Student: The target is a YD repeat-containing protein from Gammaproteobacteria, possibly a single domain of it: MTDERGIRYATWAYDDQGRAISSEHAGGAEKVTVAYNADGSSTVTNALGKRTTYRFQTIQGVRRITAIEGEPSANCPNSNATFTYDDRGLVKTRTDNKGHVTTFDYNERGLEVSRTEAFGTPQARTVTTTWHPMLFLPLTVTEPDRITTYRYDDQGRQLSQSVSQR

The starting binder is a nanobody: QVQLVESGGGMVQPGGSLRLSCAASGFLGITSGFSWVRRAPGKGPEWVSTILWFFGNTDYADSVKGRFTISRDNAKNTLYLQMNSLKPEDTALYYCAKMKELFPYGPEYWGQGTQVTVSS

The two are predicted to dock like this:
């Protein structure tokens, strides 16, 4: 294995349950460590010592991330986020560290067809997406001020992208 | 750039097993998710399974629960799908996909697929 710096491998360490507890590139570069906390959360410490805690809940038999809690620093504000899930296990809401809520809606294939940022406020912005019937490719993305339209060949290669004002 | 290359497909009898592999490179992010998606002849894509690369969290479509196991090998940067108790309805082109971080739908990168055929 080679990383972006040309170092040929990453080194992994594991606990006695076989879970990864650290990774680093050769010579200790970009070391990341993981603590698996007693409450079921995991705390990741990056090479600069910043800690991020990931919280999980089992929702309909699946362990899903319900919170990310970033440790603030002098040069880095916290990056906290919380998540809720719909009956299919898809993200229903995301709430950021400033309390801003984004909502998500999906079609029967589980593809995102609507996203509303700043939900419940006068600044709410909705983006909708239509999808290719057979491929996981967007056909249109409709924003408040524009529509982006994509065209593809039969193999899913993008032929064009055009933007029209609304 | 993320690159995904599937292998391990083939012909197998009902009740048989196969293991699919996906060589993955160029991805970053602790919360990167990878999925197997299949396309049966004349059908649209069907999600099969997802794993969070770093944390190992898994999820499965109801149609494959108990029969298929998704896993990965960090040292080889390789994703696997162990398929047991195969049925004719599992016949499909199987794709490996990298998902957007923290949002399990809307794959951003795809492999070219590997064919699985289950027949007598």
């Amino acid at each position: 294995m080679t990383d972006e710096r040309g170092i040929r491998y990453a080194t992994w360490a594991y606990d006695d349950q076989g879970r990864a507890i650290s990774s680093e590139h050769a010579g200790g570069a970009e070391k990341v460590t993981v603590a698996y906390n007693a409450d079921g959360s995991s705390t990741v410490t990056n090479a600069l010592g910043k800690r991020t805690t990931y919280r999980f809940q089992t929702i309909q038999g699946v362990r899903r991330i319900t919170a990310i809690e970033g440790e603030p620093s002098a040069n880095c504000p916290n990056s906290n986020a919380t998540f809720t899930y719909d009956d299919r296990g898809l993200v229903k809401t995301r709430t950021d560290n400033k309390g801003h809520v984004t909502t998500f809606d999906y079609n029967e294939r589980g593809l995102e067809v609507s996203r509303t940022e700043a939900f419940g406020t006068p600044q709410a912005r909705t983006v909708t997406t239509t999808w290719h019937p057979m491929l996981f490719l967007p056909l249109t993305v409709t924003e408040p001020d524009r529509i982006t339209t994509y065209r593809y060949d039969d193999q899913g290669r993008q032929l064009s992208q055009s933007v029209s004002q609304r | 750039q993320v690159q995904l290359v599937e292998s391990g497909g083939g012909m197998v009898q009902p009740g048989g097993s196969l293991r699919l592999s996906c060589a993955a490179s160029g991805f970053l992010g602790i919360t990167s998710g990878f999925s197997w998606v299949r396309r049966a002849p004349g059908k649209g894509p069907e999600w099969v399974s997802t794993i969070l690369w770093f944390f190992g969290n898994t999820d499965y479509a109801d149609s494959v629960k108990g029969r298929f196991t998704i896993s990965r090998d960090n040292a080889k940067n390789t994703l696997y799908l162990q398929m047991n108790s195969l049925k004719p309805e599992d016949t499909a082109l199987y794709y490996c996909a990298k998902m957007k971080e923290l949002f399990p739908y809307g794959p951003e990168y795809w492999g070219q697929g590997t064919q699985v055929t289950v027949s007598s």

Where do they meet?

Tutor: Across the target's strands and neighboring loops. Numbering runs sequentially along each chain, without an antibody scheme. The binder's CDR1 and CDR2 cover a hydrophobic patch including target W12, V44, Y54 and F56, bordered by R63 and R64. CDR3 reaches target F83, L90 and F104, while framework residues gather around target F136. All structures and outcomes here are computed, not measured, with each effect coming from a comparison of predicted interfaces.

Student: What does L28V/T58A do to the starting binder?

Tutor: It ranks about level with the start, so neither substitution is kept. Binder position 28 in CDR1 has no consistent partner as leucine or valine, and position 58 in CDR2 only grazes target V62 either way. Binder Y105 loses its contact with target G110 at no apparent cost.

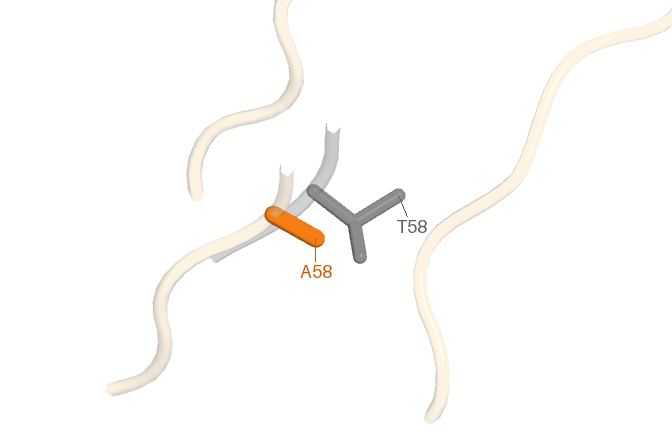
T58A has no target residue near enough to draw; close-ups show the old side chain in gray, the new one in orange and any target residues in blue. Dashes in these pictures mark polar contacts in a single prediction; some don't hold up in repeat predictions, and the text doesn't count them.

Student: How about N57W in CDR2?

Tutor: That mutant underperforms in silico. Binder N57 rests against target F56 and R63 and hydrogen-bonds to both the side chain and backbone of R63. With tryptophan, the binder cannot be placed reliably, so I can only infer that a bulky ring is a poor replacement for that small polar group.

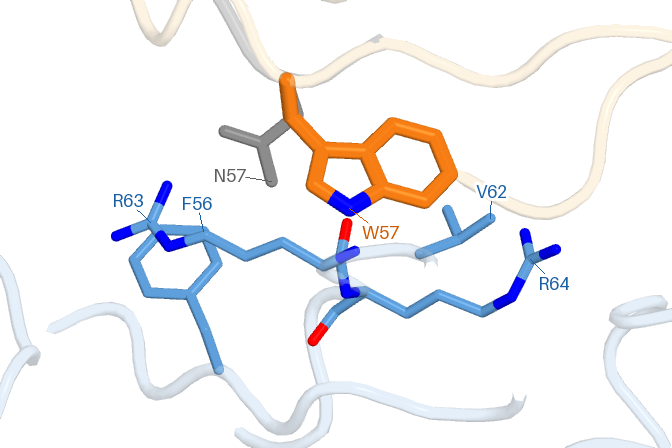
N57W, laid onto the earlier design's pose, with target F56, V62, R63 and R64.

Student: And D59Y, in the same loop?

Tutor: It also ranks lower than the start. Binder D59 lies against target V62 and forms a salt bridge with R64. The mutant's pose is uncertain, but tyrosine lacks the charge for that bridge, which is a plausible cause.

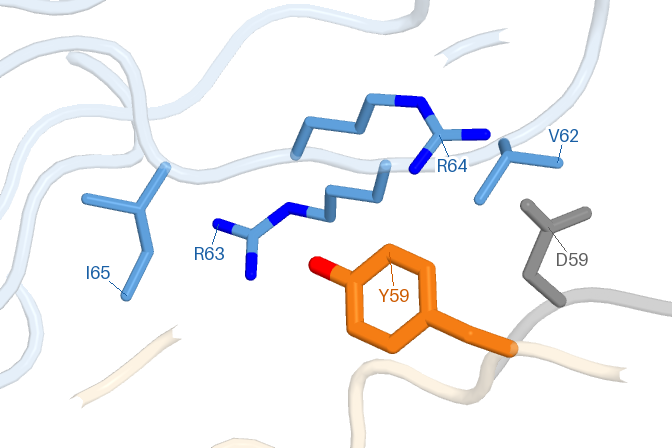
D59Y beside target V62, R63, R64 and I65.

Student: What happens with N57D?

Tutor: It is predicted to bind far better and becomes the best design so far. Aspartate stays against target R63, exchanging asparagine's hydrogen bonds for a salt bridge and giving up the contact with target F56. The two side chains are nearly the same size, so the gain probably comes from placing a negative charge beside the target's arginines.

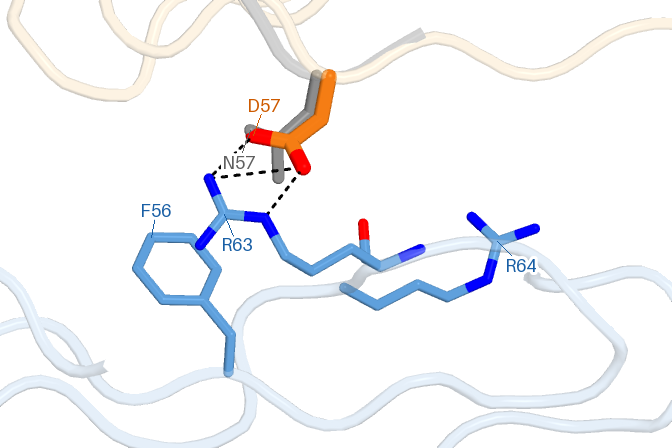
N57D with target F56, R63 and R64.

Student: With D57 in place, what does G106Q in CDR3 do?

Tutor: The mutant ranks far lower and is set aside. Binder G106 has no persistent contact, and the glutamine version yields no trustworthy pose, so contacts cannot explain the drop. Glycine allows unusual backbone shapes, and this version of the binder may struggle to accommodate a larger residue there.

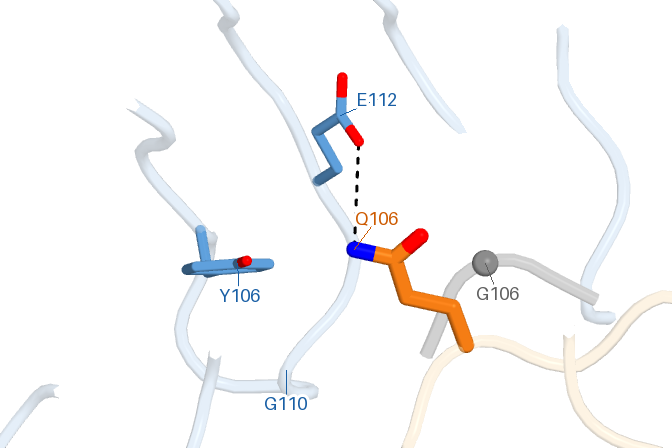
Binder G106Q near target Y106, G110 and E112.

Student: And Y105R, next door?

Tutor: This one outperforms the N57D design in silico and is carried forward. Binder Y105 touches target L90, G110 and L111. Arginine retains L90 and G110 and adds a hydrogen bond to the backbone of target R88. Its long stem can pack while its tip donates that bond, which seems to outweigh sitting near R88's positive charge.

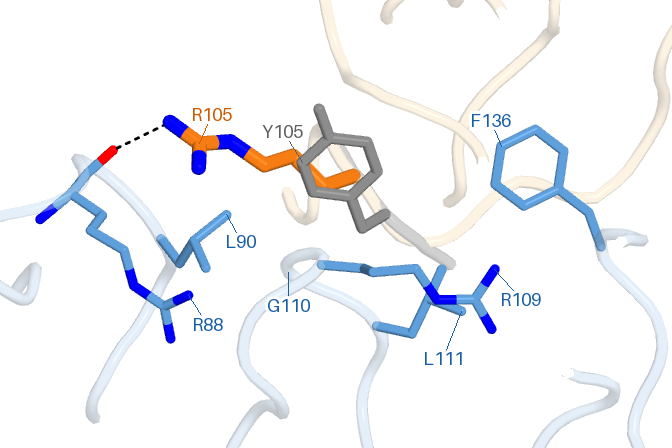
Y105R among target R88, L90, R109, G110, L111 and F136.

Student: What about T31I/G106Q on that background?

Tutor: The pair ranks higher, and both substitutions join the best design so far. In CDR1, I31 keeps threonine's contact with target Y54 and also reaches I65, a suitable neighbor for a hydrophobic branch. Where binder G106 only skims target G110 and L111, Q106 settles against L111 and W131 and hydrogen-bonds to the E112 backbone. Elsewhere, binder F54 gains target A20, while binder L52 eases away from target I65.

Student: Why does G106Q fare differently here?

Tutor: The binder now has both R105 and I31. The adjacent arginine may help position the glutamine, but the gain cannot be assigned to either new substitution alone.

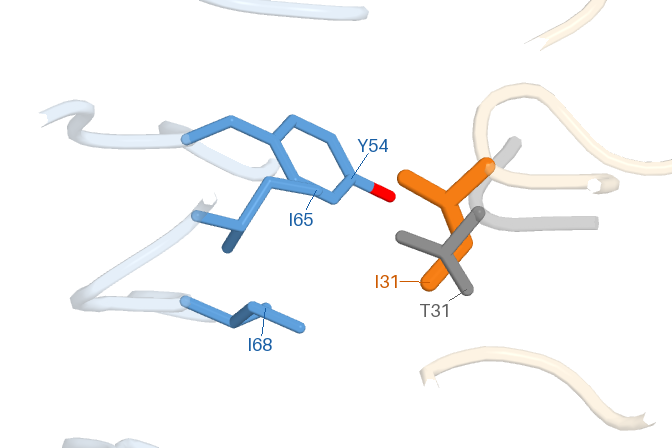
T31I with target Y54, I65 and I68.

Student: How does D59L compare?

Tutor: It is predicted to bind much worse. Leucine touches target G89 in place of V62 and cannot form the salt bridge with R64. Farther off, binder Q106 loses its hydrogen bond to target E112, and binder K100 moves away from target R115. Removing the charge may therefore shift more than its own loop.

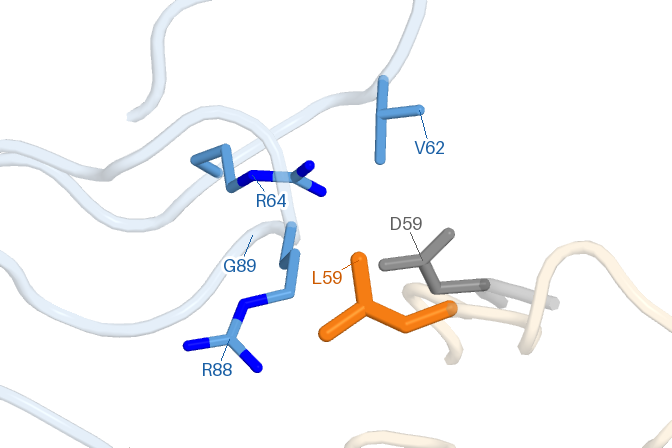
D59L with target V62, R64, R88 and G89.

Student: What of K100N/F103M in CDR3?

Tutor: That mutant underperforms by a wide margin in silico. Asparagine removes the close approach of like charges between binder K100 and target R115, but finds no lasting partner. Binder F103 leans on target F104 and Y106, whereas methionine meets V91 and F104. Binder P45 picks up target L135, but the bond from binder Q106 to target E112 disappears. Losing that bond or the aromatic packing could matter, though neither substitution can be singled out.

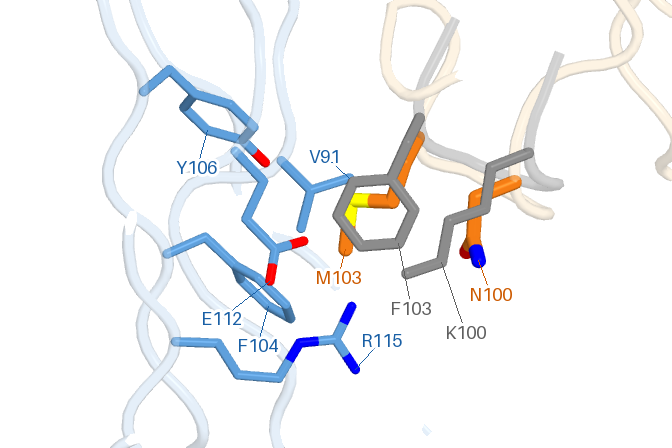
K100N/F103M with target V91, F104, Y106, E112 and R115.

Student: And P104L?

Tutor: The ranking hardly moves, and proline stays. Binder P104 just brushes target L90, and leucine makes no regular contact, although binder L102 gains target I68. Position 104 appears to contribute little directly.

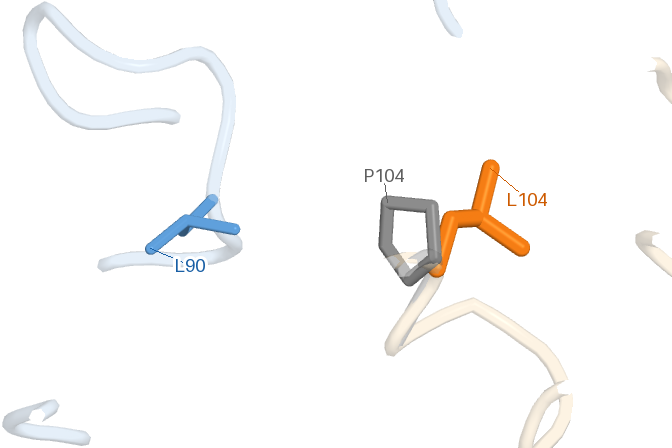
P104L near target L90.

Student: Back in CDR2, what does F55M do?

Tutor: It ranks far below the best design so far. Binder F55 nestles among target Y36, S42, Y54 and F56, and methionine retains only Y54 and F56. A flexible chain probably fills this aromatic hollow less well than a flat ring, and a new contact between binder F54 and target S23 does not compensate.

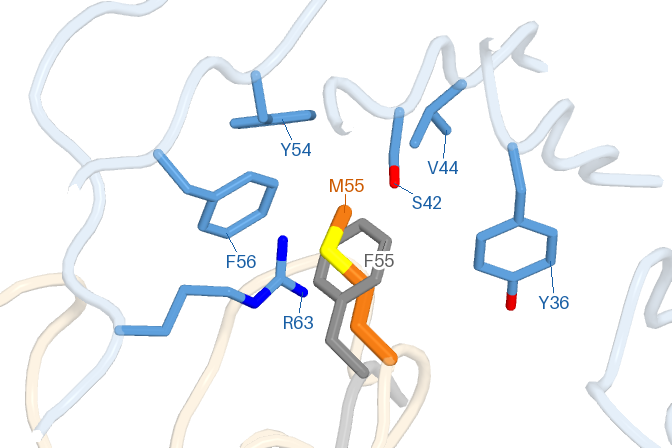
F55M among target Y36, S42, V44, Y54, F56 and R63.

Student: How does D59F fare?

Tutor: Predicted binding is far worse. Phenylalanine preserves the contact with target V62 but forfeits the R64 salt bridge, and binder D57 no longer packs against target R63. Tyrosine, leucine and phenylalanine all fall short here, which suggests that aspartate's charge matters more than hydrophobic bulk.

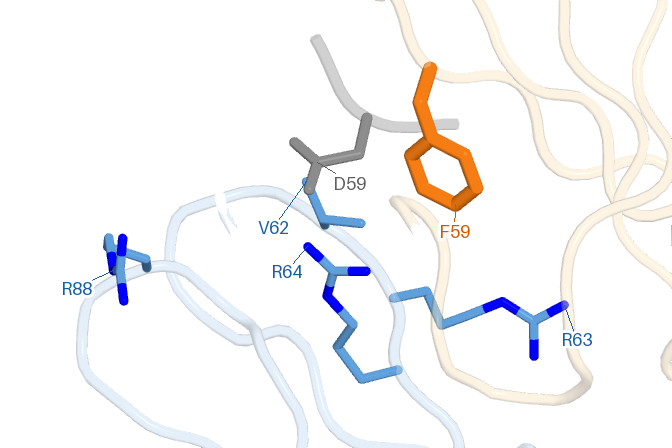
D59F with target V62, R63, R64 and R88.

Student: What about L52M?

Tutor: It comes out roughly even in silico, so leucine remains. Either side chain sits at the edge of contact with target I65, and the exchange seems to alter little.

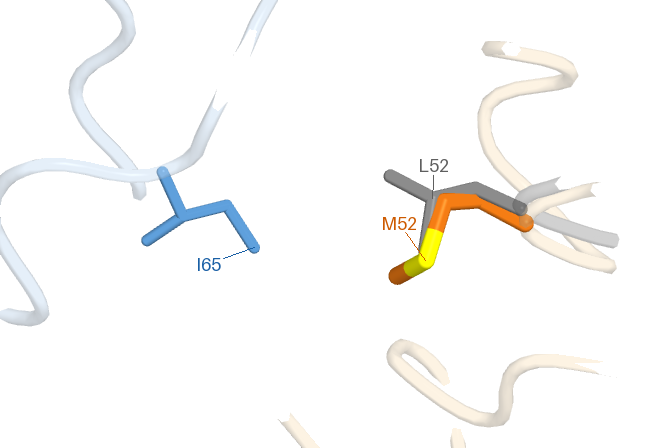
L52M beside target I65.

Student: And R105Y, restoring the starting residue?

Tutor: It ranks much lower. Tyrosine still lies against target L90 and G110, but the hydrogen bond to the R88 backbone goes. Binder Q106 now packs against target E112 without bonding to its backbone, and binder R39 loses its bond to the backbone of target M134. This fits the idea that R105 helps seat Q106, and may explain why G106Q does poorly beside Y105.

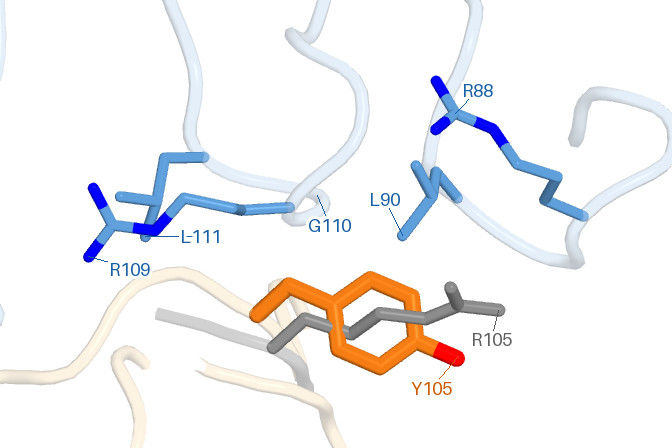
R105Y with target R88, L90, R109, G110 and L111.

Student: What does L28I/F103Q give?

Tutor: Predicted binding is essentially unchanged, and the pair is not adopted. In the best design so far, binder L28 touches target H25 and E30, which isoleucine does not. Binder Q103 trades the ring's packing against target F104 and Y106 for a hydrogen bond to E112. Meanwhile, binder L52 regains target I65 and binder W53 leaves target W12. Gains and losses may cancel, but a ring at 103 seems dispensable, at least in this combination.

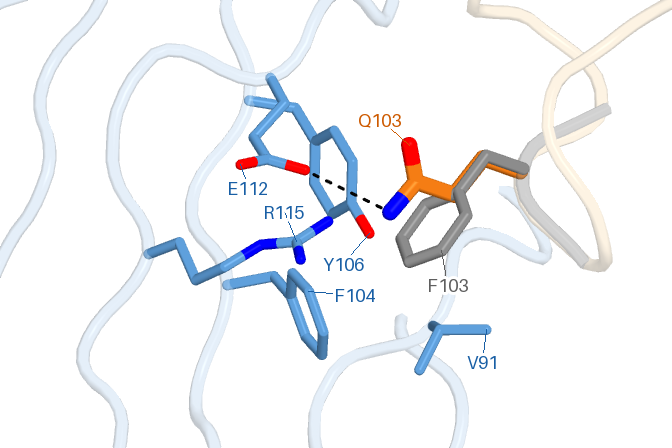
F103Q with target V91, F104, Y106, E112 and R115.

Student: And F55Y?

Tutor: It underperforms in silico, so phenylalanine stays. Tyrosine keeps target Y36 and F56, hydrogen-bonds to S42 and touches R63, but loses Y54. Binder I30 gains target V34, and binder L52 gains target V62 and R63. However, binder W53 and N74 stop packing against target W12, and binder R105 loses its bond to target R88. Accommodating the hydroxyl may nudge the binder enough to cost more than the new bond provides.

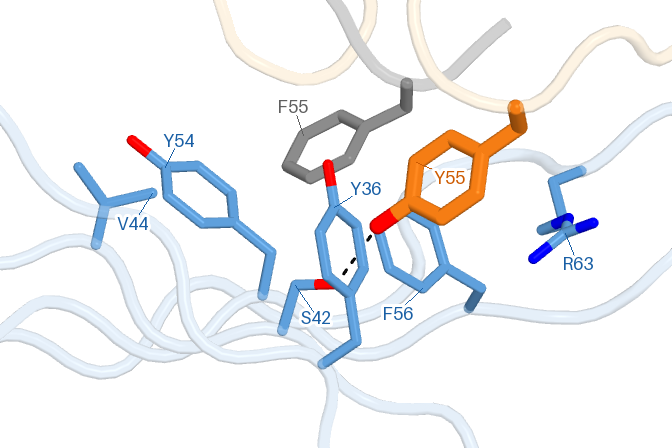
F55Y among target Y36, S42, V44, Y54, F56 and R63.

Student: Which design is best overall?

Tutor: The one carrying T31I/N57D/Y105R/G106Q, which ranks far above the start and has a confidently predicted interface: QVQLVESGGGMVQPGGSLRLSCAASGFLGIISGFSWVRRAPGKGPEWVSTILWFFGDTDYADSVKGRFTISRDNAKNTLYLQMNSLKPEDTALYYCAKMKELFPRQPEYWGQGTQVTVSS

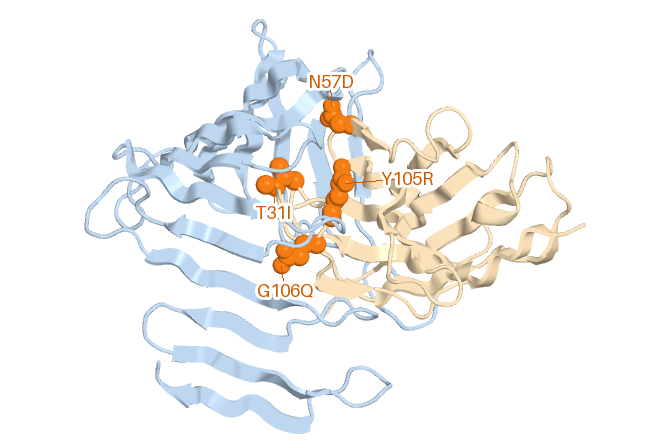
The whole final complex, with the target in pale blue, the binder in pale orange and the side chains of T31I/N57D/Y105R/G106Q as orange spheres.

Student: So what does this target want from a binder?

Tutor: The predictions favor aspartates at binder positions 57 and 59, facing target R63 and R64, and phenylalanine at binder 55, among target Y36, Y54 and F56. In CDR3, they favor long side chains that both pack and hydrogen-bond to the target's backbone: R105 toward target R88, and Q106 toward target E112. The support for Q106 comes only alongside binder R105 and the hydrophobic I31. Binder I30, F54, L102 and the framework around target F136 supply further packing, though no mutant tests them.

The predictions argue against hydrophobic or aromatic replacements at binder 59, tryptophan at 57, methionine or tyrosine at 55, the K100N/F103M pair, and tyrosine at 105, especially beside Q106. Binder positions 28, 52, 58 and 104 look more forgiving for the substitutions tried.